The starting design was a 65-residue minibinder that lay with its first helix and the face of its β-sheet against precorrin-2 dehydrogenase from Aerococcaceae. Nothing was measured in the laboratory; all structures and binding effects were computed.

The target sequence was: MYPILLDLTNRPILVVGGGKVASRKINQLLENNAKVTVISPYLSQEINKKQINWICKTYQPSDSLGYDLIFACTDNETLNEEIYNKSNSGQFVNNASNKHKSDFYNMKVIKSGDYLFSVSSLGENYKHTKRIGNNLKKWLDKNLTELLK

The starting binder sequence was: GYEGFEEVTEDELAKYVSEHEKELGEPSVQETENRILALHKDKNGNVLFIYEIVDDIVRYYIKKQ

Computed backbone of the complex, before any changes:
């Protein structure tokens, strides 16, 4: 696993799915200035249609063409795996159903002062990652100045 | 409301879509400034479920029976 920061400006990004899992990914992407295309037959109430390019249909394999990052976020785990398996070598797929069939994962990100800190269990334990991140945030908010000495 | 359809929750629609995804053909979508109506059909043209926005209020409907 190779940790990186990505500039999502002008990158073509596809989210497949419109439910609650998709809504969390979409909102994170929008907070980071991404231009998001969403393919789904419906949208969760948590998704603002005006902030995305919504294509109201079910996914077909040709729909993946032309995107750099793809988030497979449907409730159908078999479809999510198919999206991963049929991706081209220049595409990176996050399969929300299965970390072992994903090219990348999101990390827990913590801001303290002007710094970003990230925590990952390499996709193995989200509860521990969340707990460690929350506790680290609390410690950093009190102690960041000591680290700078 | 829509005759022959019942309003359902988002969770109920999500389950229904997951179970019927392979049966869906091209939807019929109508959009105006304050309304979106998406009629999701099987391959024979029968409407299976409806996604609706009216004045920013989202509603979900599944065909009865």
């Amino acid at each position: 696993m190779y940790p990186i920061l990505l500039d999502l400006t002008n990158r073509p990004i596809l989210v497949v799915g419109g439910g609650k899992v998709a809504s969390r990914k979409i909102n994170q992407l929008l907070e980071n200035n991404a231009k998001v295309t969403v393919i789904s037959p419906y949208l969760s109430q948590e998704i603002n249609k005006k902030q995305i390019n919504w294509i109201c249909k079910t996914y077909q394999p040709s729909d993946s063409l032309g995107y750099d990052l793809i988030f497979a976020c449907t409730d159908n785990e078999t479809l999510n795996e198919e999206i991963y398996n049929k991706s081209n070598s220049g595409q990176f797929v996050n399969n929300a159903s299965n970390k072992h069939k994903s090219d990348f994962y999101n990390m827990k990100v913590i801001k303290s002062g002007d710094y970003l800190f990230s925590v990952s269990s390499l996709g193995e334990n989200y509860k521990h990652t969340k707990r460690i991140g929350n506790n680290l945030k609390k410690w950093l908010d009190k102690n960041l100045t000591e680290l700078l000495k | 409301g829509y005759e022959g359809f019942e309003e359902v929750t988002e969770d109920e629609l999500a389950k229904y879509v997951s179970e019927h995804e392979k049966e869906l053909g091209e939807p019929s979508v109508q959009e105006t400034e304050n309304r979106i109506l998406a009629l999701h059909k099987d391959k024979n043209g029968n409407v299976l479920f409806i996604y609706e926005i009216v004045d920013d209020i989202v509603r979900y409907y599944i065909k009865k029976q």

On the binder's helix, L13 and V17 rested against target Y42, E10 hydrogen-bonded to target S44 and the backbone of Q45, and D11 formed a salt bridge with target K20. On the sheet, H40 and F49 met target P41, Y51 lay across target Y42, L43 and W54, and E31 paired with target K49. Each step was made on the best design so far, called the reference, and compared with it.

The first replacement, V29->F in the binder's second strand, made predicted binding much weaker. Valine had rested against target C56, whereas the phenylalanine variant could not be placed reliably on the target. The ring was probably too large for the space, and valine stayed.

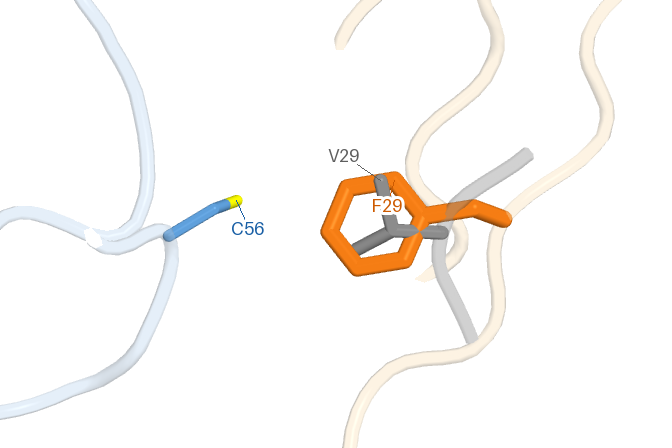
V29->F is shown beside target C56, with the old side chain in gray, the new one in orange and the target in blue. Here and below, any dashes link polar atoms that lie close in one sampled model; the text counts only contacts that most of the models share.

F49->W, in the fourth strand, also gave much weaker predicted binding. Phenylalanine had lain against target P41, a common pairing of aromatic ring and proline. With tryptophan no convincing complex emerged, suggesting that the larger ring system did not fit.

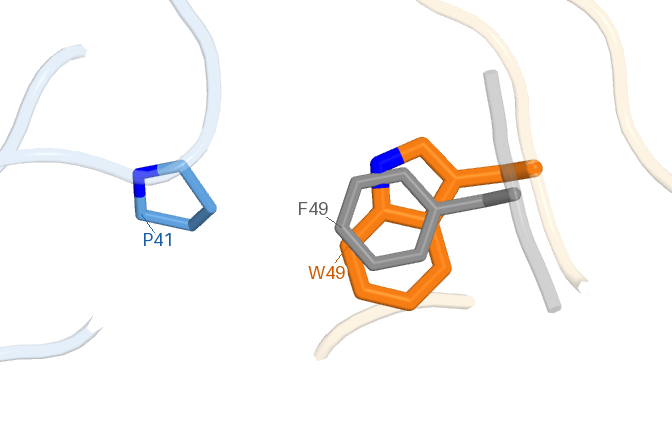
F49->W is shown with target P41.

With E21->L in the helix, predicted binding was stronger. Glutamate had hydrogen-bonded to target N76; leucine instead nestled among target T58, N76 and L79, and elsewhere binder I53 gained contact with target K49. Covering this partly nonpolar patch was apparently worth more than a hydrogen bond for which water could compete. The variant became the reference.

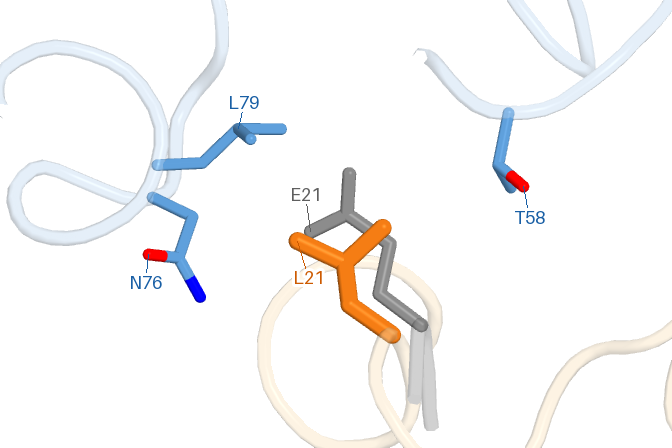
E21->L appears with target T58, N76 and L79.

The next step, I57->L in the fifth strand, weakened predicted binding and was dropped. Neither side chain touched the target consistently, so the contacts did not explain the loss.

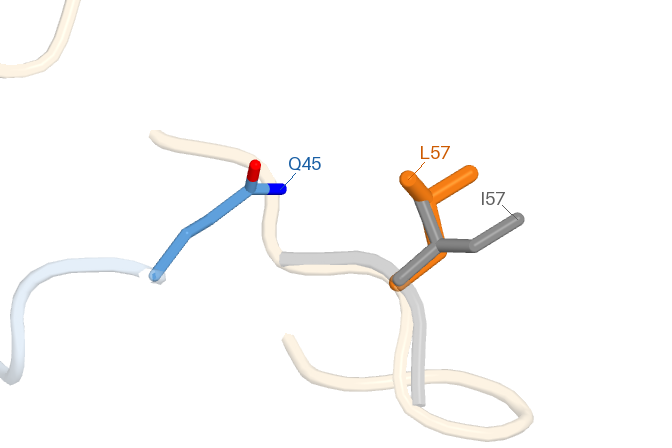
I57->L is drawn with target Q45.

H40->A, in the third strand, left predicted binding much weaker. Histidine had both leaned on target P41 and hydrogen-bonded to its backbone. Alanine's methyl group offered little reach and no such bond, which may be why the variant had no well-defined position on the target.

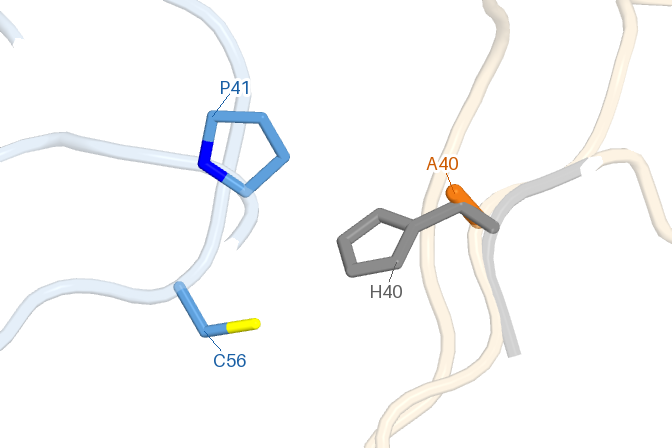
H40->A is overlaid on the earlier design's pose, with target P41 and C56.

Position 49 was varied again with F49->Y, and predicted binding was much weaker. Only a hydroxyl had been added to the ring that met target P41, yet the binding arrangement became uncertain. Together with the tryptophan result, this suggested a site with little tolerance for extra bulk or polarity.

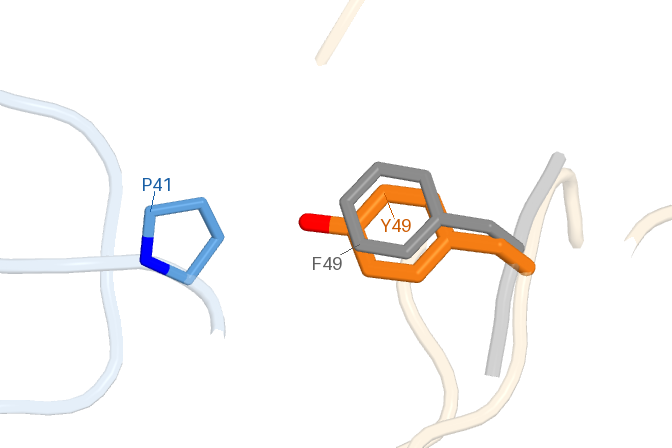
F49->Y is shown beside target P41.

After E10->D in the helix, predicted binding was far weaker. Aspartate kept the charge and a hydrogen bond to target S44, but lost glutamate's packing against that residue. Being one methylene shorter, it presumably could not lie along the target loop in the same way. Matching the charge was not enough, and E10 remained.

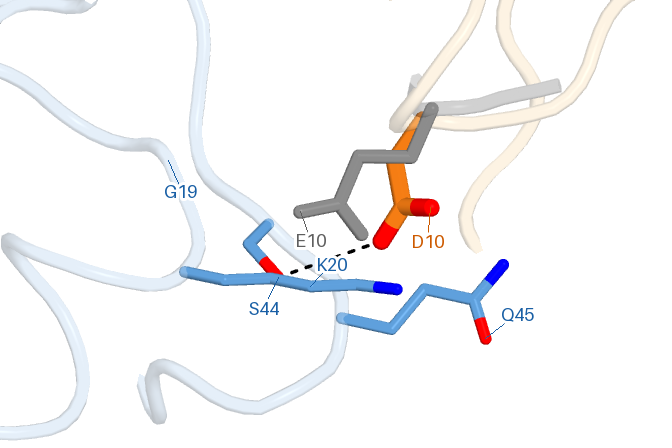
E10->D appears with target G19, K20, S44 and Q45.

One step combined V17->D in the helix with I57->Q and V58->T in the fifth strand, and predicted binding was much weaker. Binder V17 had touched target Y42 and binder V58 had touched target Q45, while I57 had no regular partner. The variant could not be positioned with any certainty. A charge pressed against the tyrosine ring was a plausible cause, but the effects of the replacements could not be separated.

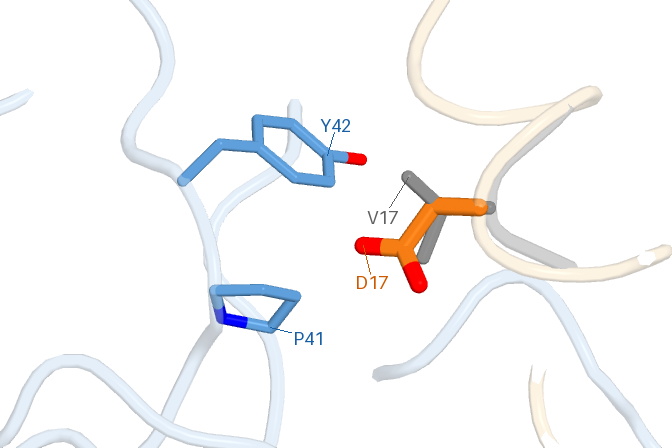
V17->D is overlaid on the earlier design's pose, with target P41 and Y42.

H40->Q strengthened predicted binding. Unlike alanine, glutamine preserved both the hydrogen bond to the backbone of target P41 and the packing against it. Binder L24 also reached target P41 and binder P27 reached target C56, although I53 lost its contact with target K49. The flexible amide may have kept the bond while letting the neighboring loop settle closer. Q40 joined L21 in the reference.

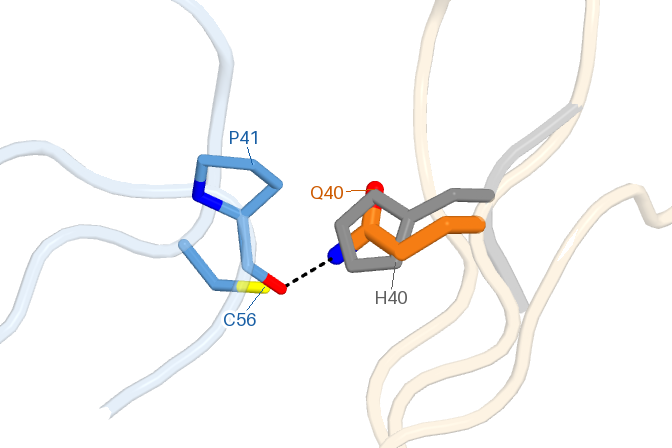
H40->Q is shown with target P41 and C56.

When F49->T and V58->P were made together, predicted binding was weaker. Proline still touched target Q45, but threonine no longer held target P41. The binder's helix gained contacts with target K20, Y42 and D75. Against this, binder L24 left target P41, Q40 lost its backbone hydrogen bond there, and E31 lost its salt bridge to target K49. Either the missing ring or a proline within a strand could have shifted the binder, and neither replacement was kept.

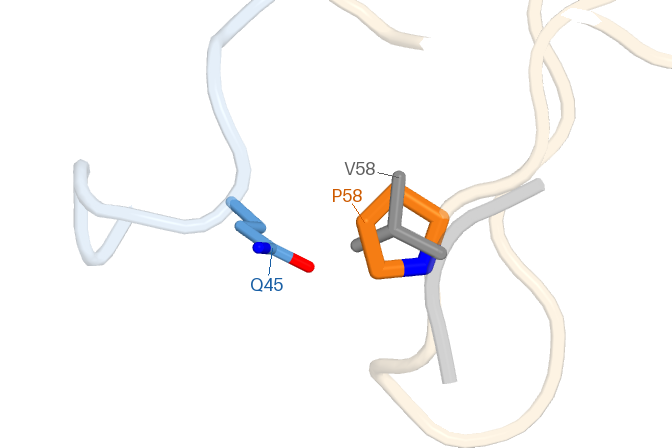
V58->P is drawn beside target Q45.

S18->N in the helix, together with E33->P and N44->D in loops, gave stronger predicted binding. Serine had only grazed target D75, whereas the longer asparagine lay against target D75 and N76 and hydrogen-bonded to N76. Neither loop position engaged the target steadily before or after. N18 offered the most visible explanation, although the loop changes could have contributed through shape or charge. All three were carried forward.

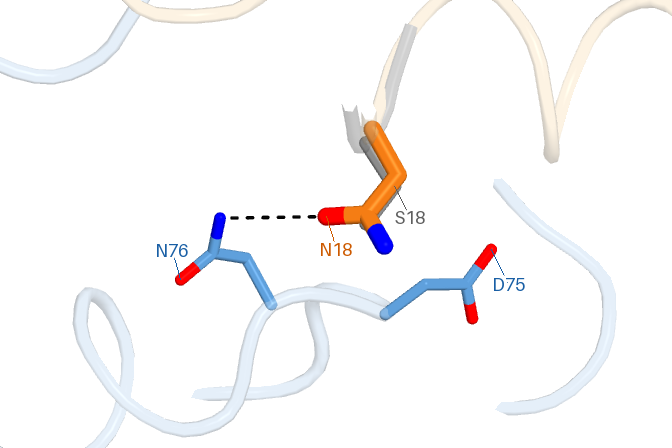
S18->N appears with target D75 and N76.

L13->W, in the helix, made predicted binding much weaker. Leucine had sat against target Y42, and with tryptophan there was no dependable model of the complex. As at positions 29 and 49, a bigger aromatic group probably crowded a contact that was already filled.

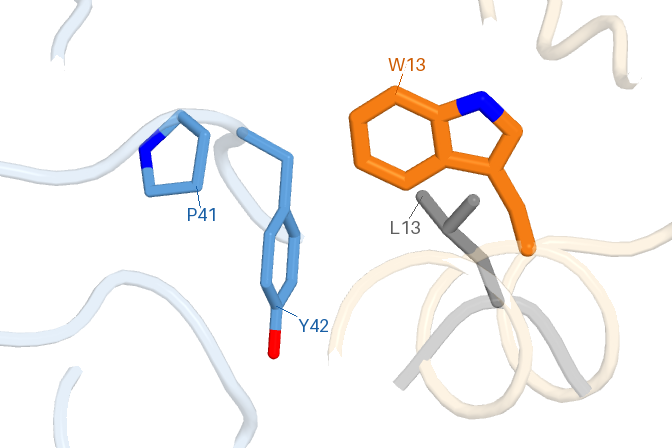
L13->W is shown with target P41 and Y42.

Predicted binding with A38->V, in the third strand, was weaker than that of the reference. Valine made fuller contact with target C56, which alanine had scarcely reached, but binder Q40 lost both its hydrogen bond and its packing at target P41. The added methyl groups seemed to gain a local contact at the expense of a more valuable neighbor, and alanine was retained.

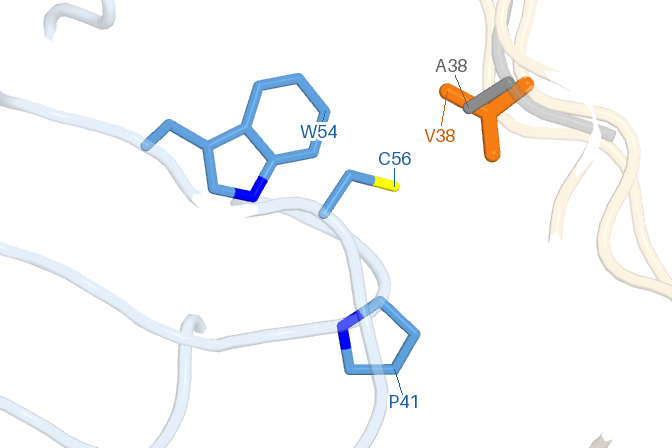
A38->V is drawn with target P41, W54 and C56.

Q40->N left predicted binding essentially unchanged. The shorter amide still hydrogen-bonded to the backbone of target P41, although neither it nor binder L24 now packed against that proline. Across histidine, alanine, glutamine and asparagine, the ability to form this bond appeared to matter more than the extra surface. The reference kept Q40.

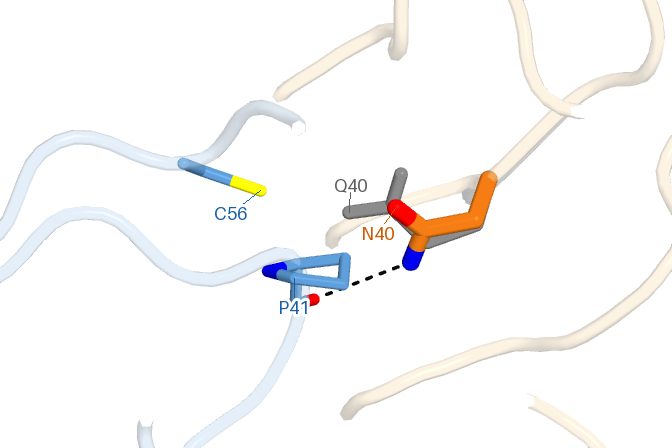
Q40->N appears with target P41 and C56.

The pair I36->V and I53->L, in the third and fourth strands, made predicted binding stronger. Valine stayed against target K49 but gave up target W54, while leucine packed against K49 where isoleucine had only brushed it. Binder P27 lost its contact with target C56. The pair may have fitted better around the lysine's hydrocarbon stem, though neither replacement was tested alone. Both entered the reference.

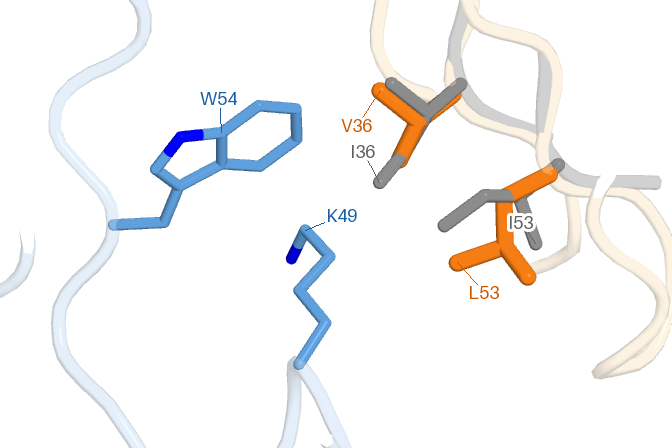
I36->V and I53->L are shown with target K49 and W54.

With L24->I, in the loop after the helix, predicted binding was about the same. Isoleucine kept leucine's contact with target T58 but not with target P41. As in the Q40->N step, losing that contact seemed to cost little, and the reference retained L24.

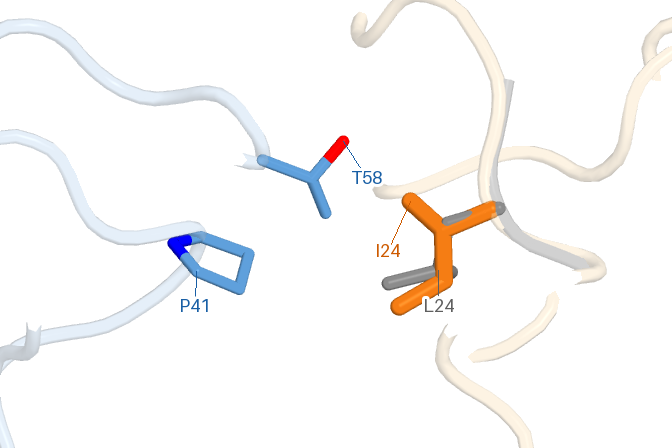
L24->I is drawn with target P41 and T58.

A14->S, in the helix, weakened predicted binding. Alanine had lightly touched target Y42 and D75, and serine hydrogen-bonded to both, so the contacts alone did not account for the result. The new bonds may not have repaid the cost of stripping water from the polar groups.

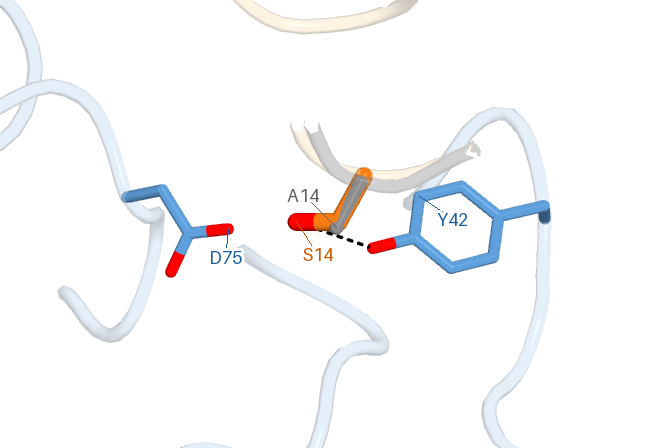
A14->S appears with target Y42 and D75.

Y51->M, in the fourth strand, gave much weaker predicted binding. Tyrosine had spanned target Y42, L43 and W54, and the methionine variant found no clear seat on the target. A narrow, flexible side chain apparently could not stand in for the broad, rigid ring.

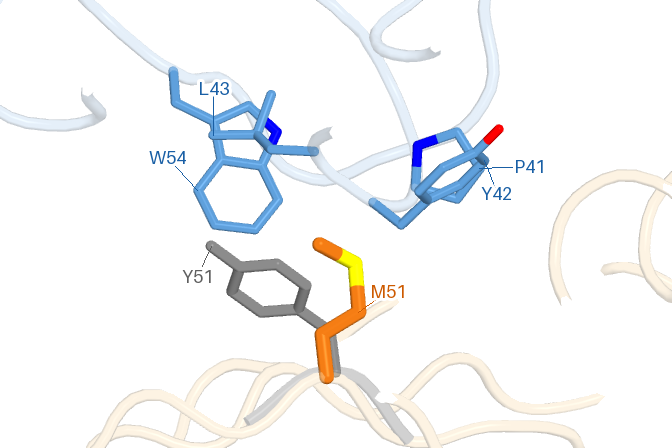
Y51->M is overlaid on the earlier design's pose, with target P41, Y42, L43 and W54.

The best design overall carried S18->N, E21->L, E33->P, I36->V, H40->Q, N44->D and I53->L. Its predicted binding was much stronger than that of the starting design, and its interface was modelled with confidence.

Its sequence was: GYEGFEEVTEDELAKYVNEHLKELGEPSVQETPNRVLALQKDKDGNVLFIYELVDDIVRYYIKKQ

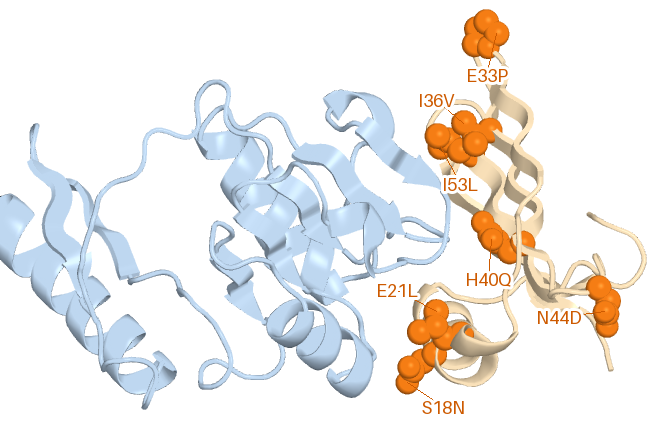
The final complex is shown with the target in pale blue, the binder in pale orange and the side chains that differ from the start as orange spheres.

The predictions favored a binder fitted closely around the target loop from P41 to Q45. On the binder, this meant phenylalanine at 49 against target P41, tyrosine at 51 across target Y42, L43 and W54, and modest aliphatic side chains at 13 and 17 against target Y42. Hydrogen bonds to the loop's backbone came from binder E10, whose length appeared important, from Y60, and from an amide at 40, where glutamine and asparagine served about equally.

Around that center, the predictions favored leucine at binder position 21 near target N76 and a compact valine at 29 against target C56. Asparagine at 18, bonded to target N76, and the V36 and L53 pair against target K49 were favored as parts of combined steps. Binder D11, E31 and D56 formed salt bridges with target K20, K49 and K50, respectively, though these positions were never varied. The changes to avoid in the binder, by these predictions, were added bulk at 13, 29, 38 or 49, a hydroxyl at 14, a shorter acid at 10, and loss of the hydrogen-bonding group at 40 or the ring at 51.